Student: The target is bacterial arsenate reductase, with this sequence: MTCGKTREFLAQKGITAKTIIDARKERFGAEAALKLTEEVSEVIAAKGKKVVRFNLAKDKPSRDDLLAVLMGPSGNLRAPTLRKGKKLLVGFEPTAYAEVLG

The starting nanobody, numbered sequentially along its chain, is: QVQLVESGGGLVQPGGSLRLSCAASGFTFSNYVMTWVRQAPGKGPEWIAVIDDGGRIARTDSTKGRFTISRDNAKNTLYLQMTSLKPEDTALYYCAKLDHVITDGYYGYRGPGTQVTVSS

Co-folded model of the target and the binder:
């Protein structure tokens, strides 16, 4: 929430990516990644050419199930990860991105 | 340090064409998903198109067929070819490097943008 307001404020003043880069964490470990899932109702993760979807209330994935789709080989959250409303898109998959972004 | 610098904007008449460029430095450009975003006065940011390191593309339906994202990894440059421009395309256009987390209205590392103004 706070990050979205900061970026709109910075964009309104003409402040750009250089300034924003220094203010933001670029790495997410397992605990930070799991906290992101607490803010959404659905996780949509790219796995190769396939998409894995969790409805968190219905599917009730375990911590390990979530981490298996959230985390990359480095132990950090896979890039890119997009939060749009109550959906979290993990990794890039063109069809899922087009569906969520419109 | 990551730098993205957009160019190619300007004033153009309806129906015209522009090719936007985004020069990237400070990171291994070919490894990253890249995007174009626009923001019109008084409106929130709007994703235009996304291209991954292998050339797969996702794009907004609102500009489908008129705007084409592409990249040249040898030149560390991202492109947006715009055709059949309309007054509603008037906006600040900027590119962004998609890194880890992108929240509503936040697009990671981005440049200052290039203004596109479509007016008679």
């Amino acid at each position: 929430m706070t990050c979205g307001k900061t970026r709109e404020f910075l964009a309104q003043k003409g402040i750009t990516a250089k300034t924003i880069i220094d203010a933001r964490k670029e790495r997410f470990g397992a605990e930070a990644a799991l906290k992101l899932t607490e803010e959404v109702s659905e996780v949509i993760a790219a796995k190769g050419k396939k998409v894995v979807r969790f409805n968190l209330a219905k599917d009730k994935p375990s911590r390990d199930d979530l981490l298996a789709v959230l985390m990359g080989p480095s132990g950090n959250l896979r890039a890119p990860t997009l939060r749009k409303g109550k959906k979290l898109l993990v990794g890039f998959e063109p069809t899922a991105y087009a569906e969520v972004l419109g | 340090q990551v730098q993205l610098v957009e160019s190619g904007g300007g004033l153009v008449q309806p129906g015209g064409s522009l090719r936007l460029s985004c020069a990237a430095s400070g990171f291994t450009f070919s490894n990253y998903v890249m995007t174009w975003v626009r923001q019109a006065p008084g409106k929130g940011p709007e994703w235009i198109a996304v291209i991954d390191d292998g050339g797969r593309i996702a794009r907004t339906d609102s500009t489908k067929g008129r705007f084409t994202i592409s990249r040249d990894n040898a030149k560390n440059t991202l492109y947006l070819q715009m055709t059949s421009l309309k007054p509603e395309d008037t906006a600040l256009y900027y590119c962004a490097k998609l890194d880890h987390v992108i929240t509503d209205g936040y697009y990671g590392y981005r440049g200052p943008g290039t203004q596109v103004t479509v007016s008679s």

Tutor: All structures and binding changes here are computational predictions, not measurements.

Student: What happens with the binder mutation R56L?

Tutor: Arg56, in CDR2, hydrogen-bonds to the backbone of target Phe92 and rests against target Pro94. The mutant scores below the starting design, which stays the running best. No reliable binding pose emerges, but leucine's side chain cannot donate that hydrogen bond, which may explain the loss.

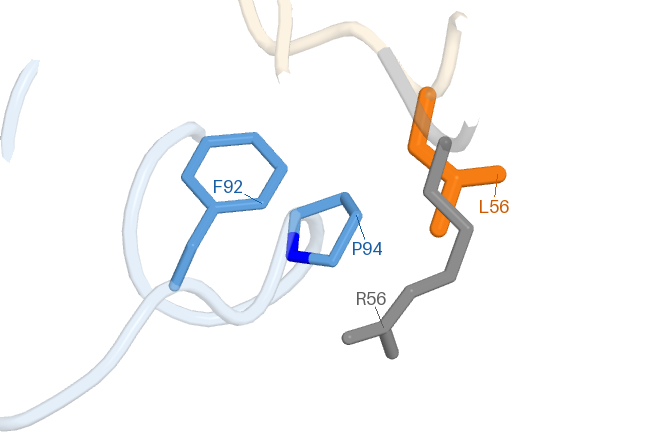
R56L beside target Phe92 and Pro94, with the old side chain gray, the new one orange and target residues blue. These views use one predicted model apiece and draw its polar contacts as dashes; the description keeps to bonds found in a majority of the models.

Student: And R56V?

Tutor: Valine replaces the same arginine beside target Phe92 and Pro94, and the result is a predicted loss. The binder's placement is uncertain. Valine probably lacks both the reach and the polarity to engage the target backbone.

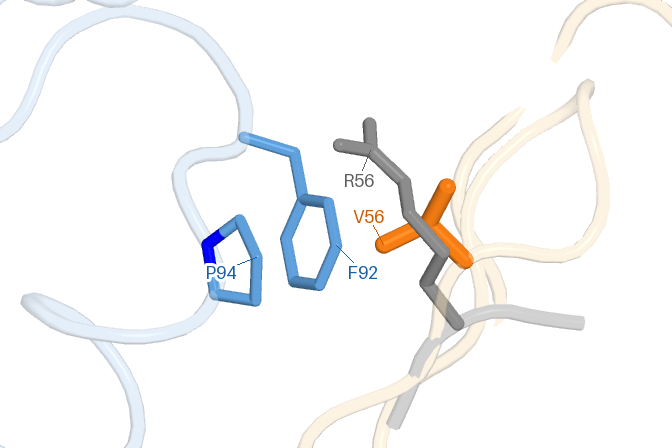
R56V with target Phe92 and Pro94.

Student: How about R56I?

Tutor: Arginine's contacts with target Phe92 and Pro94 are again at stake. The calculation disfavors this mutant and settles on no dependable pose. Hydrocarbon alone seems a poor substitute for arginine, even beside nonpolar target residues.

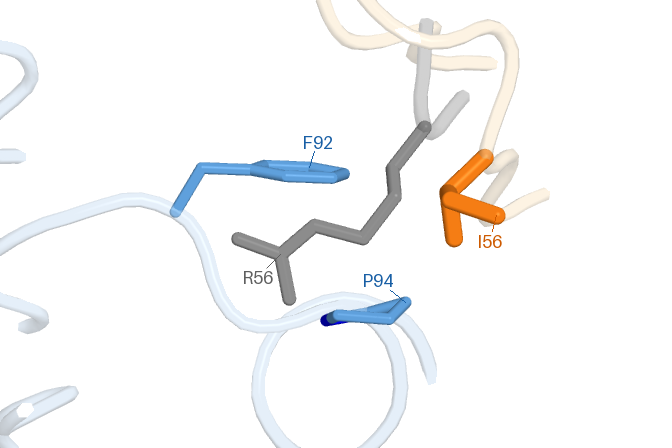
R56I near target Phe92 and Pro94.

Student: What does A58L with Y109M do?

Tutor: Binder Ala58, in CDR2, sits against target Phe92 and Pro94, while Tyr109, in CDR3, has no lasting target contact. The mutant comes out far behind in the prediction. There is no trustworthy pose, and this pair alone cannot show which mutation is responsible.

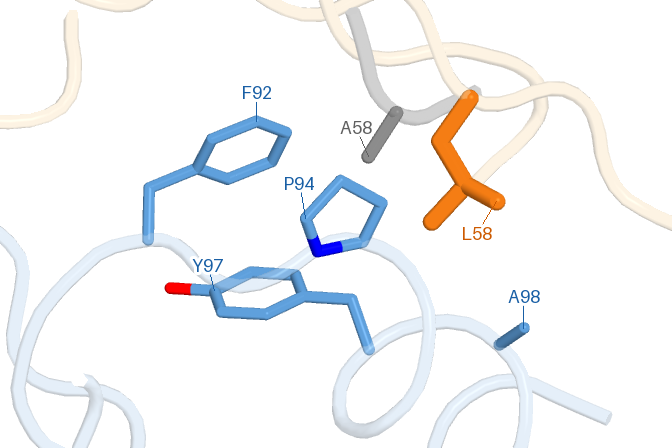
A58L among target Phe92, Pro94, Tyr97 and Ala98.

Student: And R56H together with Y107F?

Tutor: Arg56 bonds to target Phe92, whereas Tyr107, in CDR3, makes no consistent contact. The modelled interaction gets weaker, with no clear pose. Histidine can donate a hydrogen bond but may be too short here, although Y107F could also contribute.

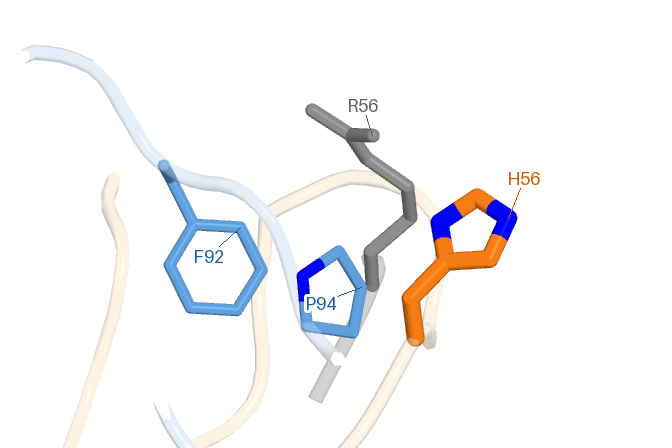
R56H beside target Phe92 and Pro94.

Student: What about A58L alone?

Tutor: This changes only the alanine touching target Phe92 and Pro94. The predicted loss is large, so leucine is enough to do the damage without Y109M. Its branched shape may suit the site poorly, but there is no reliable pose to confirm that.

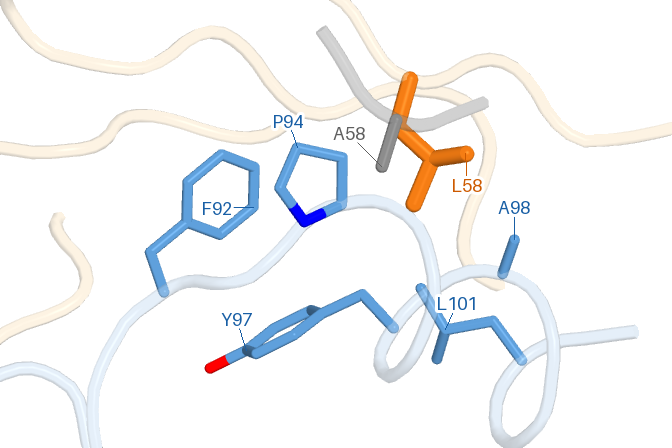
A58L with target Phe92, Pro94, Tyr97, Ala98 and Leu101.

Student: How do I102F and T103D fare together?

Tutor: Both are in CDR3. Ile102 pairs its backbone with those of target Thr81 and Arg83 and touches target Leu82; Thr103 only grazes target Arg83. The mutant scores above the starting design and becomes the running best.

In a shifted pose, Phe102 keeps the backbone bonds and lies against target Pro80, Thr81, Leu82 and Tyr97. Asp103 forms a salt bridge with target Arg83 and touches target Ile15. Binder His100 gains a hydrogen bond to the backbone of target Leu77, while binder Val33 and Leu98 lose target Phe92 and Pro80, respectively. Broader packing and charge pairing could both help, but their effects cannot be separated.

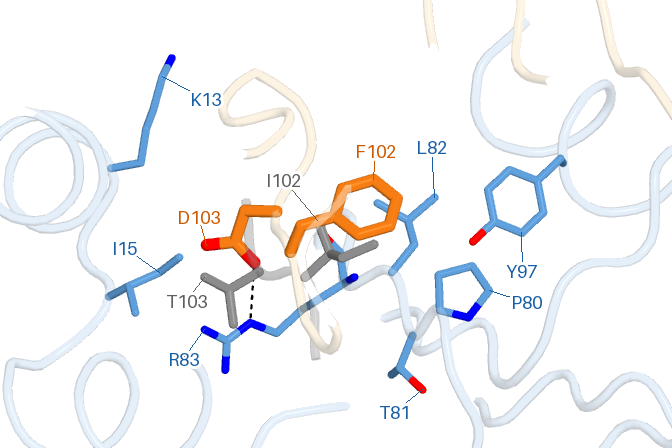
I102F and T103D with target Ile15, Pro80, Thr81, Leu82, Arg83 and Tyr97.

Student: On that background, what about R56Y with A58E?

Tutor: Arg56 and Ala58 both lean on target Phe92 and Pro94, and arginine also supplies its hydrogen bond. The calculation strongly disfavors the mutant and yields no convincing pose. Losing arginine or putting a negative charge against a nonpolar patch could each be costly.

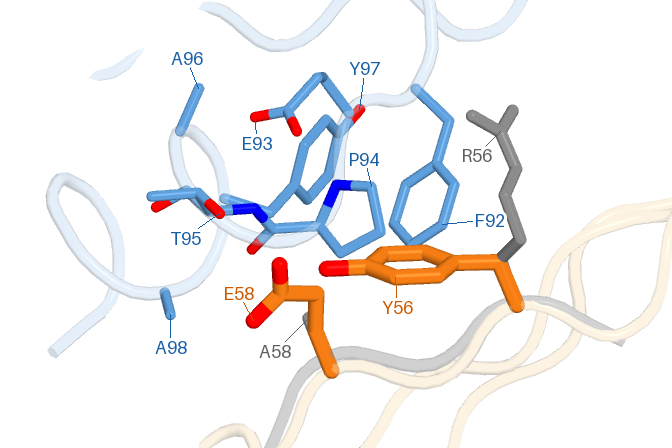
R56Y and A58E, laid onto the earlier design's pose, with target residues Phe92 through Ala98.

Student: What about A58W with Y109F?

Tutor: Ala58 touches target Phe92 and Pro94, and Tyr109 has no steady partner. This mutant comes out ahead in the prediction, so both mutations join the running best.

Trp58 spreads across target Phe92, Tyr97, Ala98 and Leu101 and hydrogen-bonds to the backbone of target Gly102. Phe109 finds no regular contact. As the pose adjusts, binder Leu98 regains target Pro80, though binder Arg56 loses some packing and binder Asp61 and His100 lose hydrogen bonds. Tryptophan's flat ring and NH donor may offer what leucine cannot, though a contribution from Y109F remains possible.

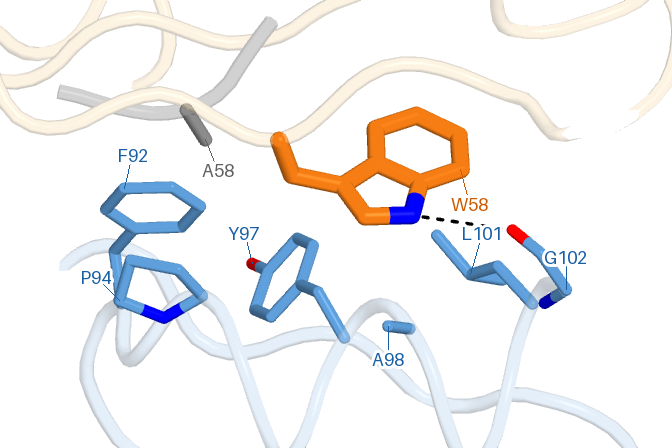
A58W among target Phe92, Pro94, Tyr97, Ala98, Leu101 and Gly102.

Student: What does Y106F do?

Tutor: Tyr106, in CDR3, just brushes target Thr19. Removing its hydroxyl makes the modelled interaction weaker. The binder moves, and Phe106 meets target Thr16, Ala17 and Ile20, with backbone bonds to target Thr19 and Ile21. However, binder Trp58, Asp61 and Asp103 lose packing against target Ala98, Gly102 and Arg83, respectively. The new contacts apparently fail to repay those losses.

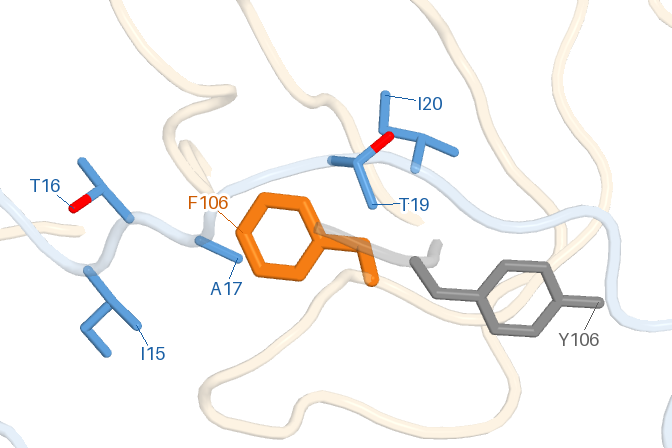
Y106F with target Ile15, Thr16, Ala17, Thr19 and Ile20, the old binder laid onto the new pose.

Student: And V33W with V101W?

Tutor: Val33, in CDR1, rests on target Pro80, and Val101, in CDR3, lightly touches target Thr81. The mutant scores far below the running best and cannot be placed with confidence. Either bulky ring might crowd the interface.

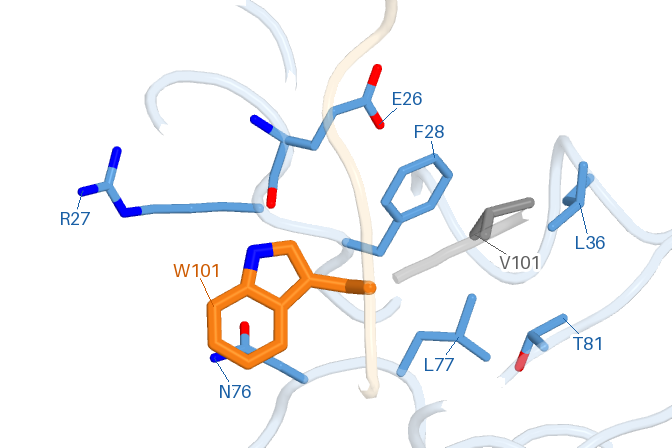
V101W, laid onto the earlier design's pose, near target Glu26, Phe28, Leu36, Leu77 and Thr81.

Student: What happens with I57L and G108S?

Tutor: Ile57, in CDR2, skims target Phe92 and Pro94, and Gly108, in CDR3, hardly reaches target Thr19. Together the mutations bring a predicted loss. Leu57 remains just as peripheral and Ser108 holds no stable contact, while binder Asp61 and Asp103 lose packing against target Gly102 and Arg83. Contacts at the mutated positions do not explain the result.

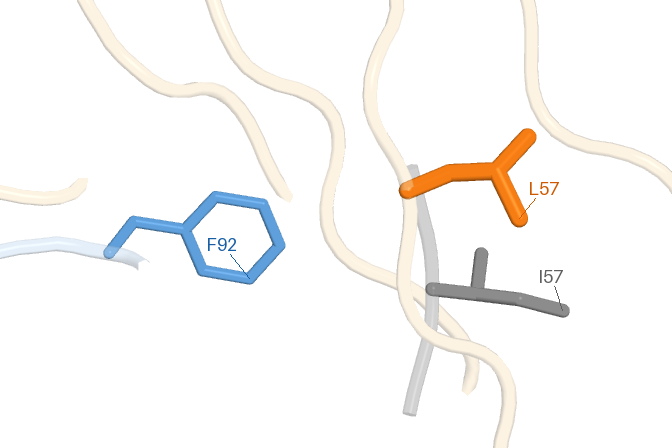
I57L beside target Phe92.

Student: How does W58V compare?

Tutor: Trp58 covers target Phe92, Tyr97, Ala98 and Leu101 and bonds to target Gly102. With valine, the modelled interaction gets much weaker. Val58 touches target Phe92, Pro94, Tyr97 and Ala98 in an altered pose, but misses Leu101 and Gly102. Binder Arg56 also loses its hydrogen bond, and binder Asp61 its packing. This single mutation suggests that tryptophan's reach and hydrogen bonding matter.

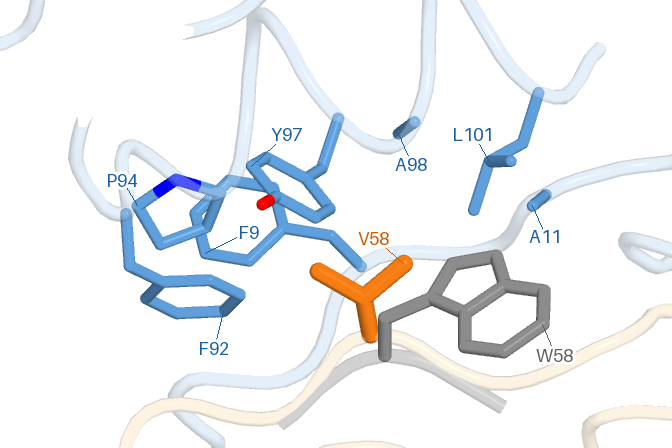
W58V with target Phe92, Pro94, Tyr97, Ala98 and Leu101, the old binder laid onto the new pose.

Student: What about L98Y with F109M?

Tutor: Leu98, in CDR3, lies against target Pro80, while Phe109 has no persistent contact. The calculation heavily disfavors the pair. Tyr98 keeps that proline contact and adds packing and a hydrogen bond with target Tyr97; Met109 remains unengaged. The pose changes and binder Asp103 loses packing against target Arg83, but the contacts do not readily explain so large a drop.

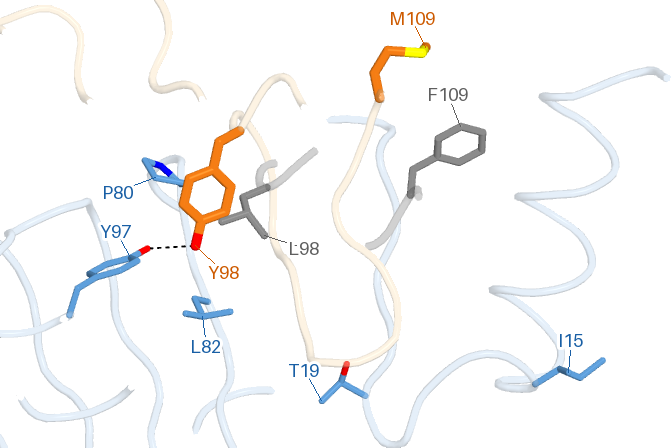
L98Y and F109M with target Ile15, Thr19, Pro80, Leu82 and Tyr97.

Student: And R56W?

Tutor: Arg56 still bonds to the backbone of target Phe92 and touches target Pro94. This mutant falls far behind in the prediction, without a credible pose. Tryptophan has a donor, but its rigid ring probably cannot position it as arginine's flexible chain does.

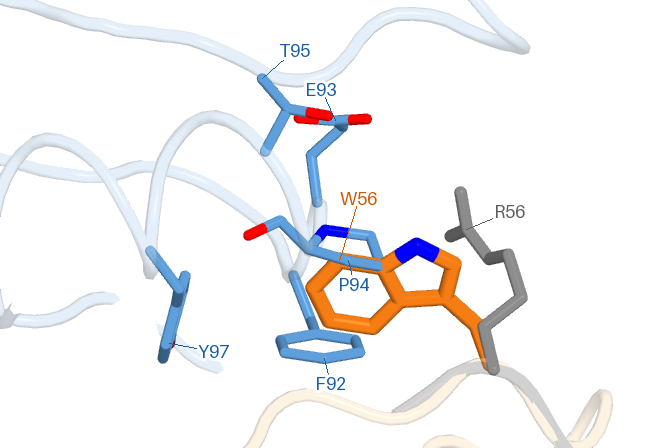
R56W, laid onto the earlier design's pose, near target Phe92, Glu93, Pro94, Thr95 and Tyr97.

Student: What do D103K and Y106N do?

Tutor: Binder Asp103 packs and forms a salt bridge with target Arg83, and Tyr106 grazes target Thr19. The mutant scores below the running best. In a shifted pose, Lys103 pairs with target Glu39 but lies against the positively charged Arg83, and Asn106 has no regular partner. Charge repulsion is a plausible cause, although losing the tyrosine may also matter.

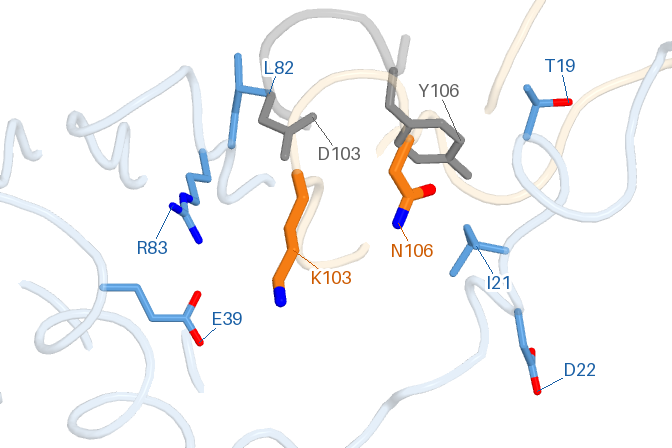
D103K and Y106N with target Thr19, Ile21, Glu39 and Arg83.

Student: How about D99Y?

Tutor: Asp99, in CDR3, makes only glancing contact with target Ala79. The mutation brings a predicted gain and is carried into the running best. Tyr99 rests on target Ala23, and the repositioned binder engages target Glu26: binder Tyr32 hydrogen-bonds to it, Lys97 forms a salt bridge with it, and His100 bonds to its backbone. Besides adding packing, removing a negative charge may ease the approach to that glutamate.

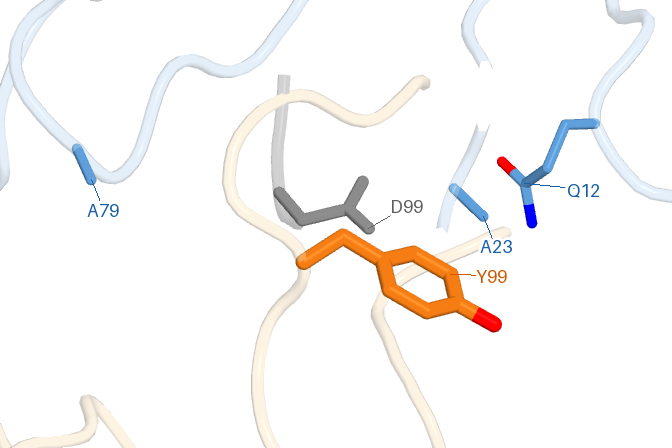
D99Y with target Gln12, Ala23 and Ala79.

Student: And L98P with F102A?

Tutor: Binder Leu98 touches target Pro80. Phe102 lies against target Thr81 and Leu82, with backbone bonds to target Thr81 and Arg83. The result is a large predicted loss.

Pro98 retains its contact, but Ala102 scarcely reaches target Arg83, and binder Val101 now pairs with the backbone of target Thr81. In this shifted pose, binder Tyr32 and His100 lose bonds to target Glu26 and Leu77, and binder Asp104 loses packing against target Lys84. Removing the ring may loosen CDR3, while proline may distort it.

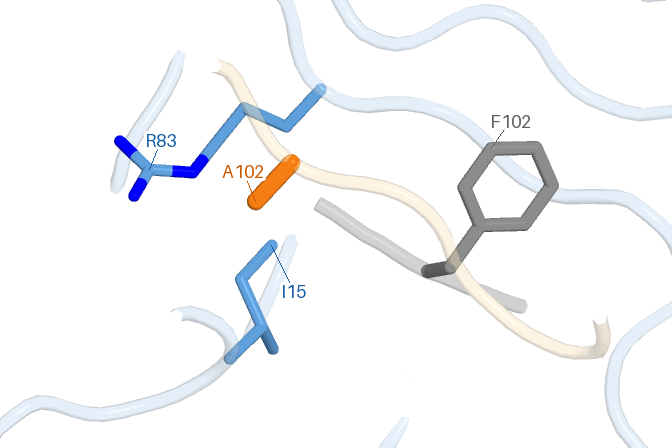
F102A with target Ile15 and Arg83, the old binder laid onto the new pose.

Student: Which design is best overall?

Tutor: The one carrying A58W, D99Y, I102F, T103D and Y109F. It scores far above the starting design, with a confidently predicted interface. Its sequence is: QVQLVESGGGLVQPGGSLRLSCAASGFTFSNYVMTWVRQAPGKGPEWIAVIDDGGRIWRTDSTKGRFTISRDNAKNTLYLQMTSLKPEDTALYYCAKLYHVFDDGYYGFRGPGTQVTVSS

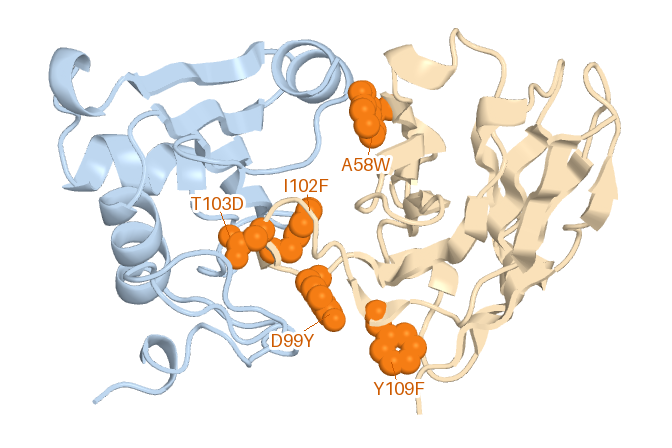
The final complex, with the target pale blue, the binder pale orange and side chains that differ from the start as orange spheres.

Student: So what does this target want from a binder?

Tutor: Around target Phe92, the predictions favor binder Arg56, a long, flexible donor, and Trp58, a broad ring that also hydrogen-bonds. Along the target strand from Thr81 to Lys84, they favor backbone pairing with binder His100, Phe102 and Asp104, with an aromatic side chain at 102 and an acid at 103, though those two arrive together. They also favor binder Tyr99, accompanied by polar contacts to target Glu26.

They disfavor every tested replacement of binder Arg56, leucine or valine at 58, and phenylalanine at 106. Less certainly, paired mutations argue against tryptophans at binder positions 33 and 101, replacing Leu98, shrinking Phe102, or a positive charge at 103. Extra local contacts can still accompany a predicted loss, so each mutation needs judging across the whole interface.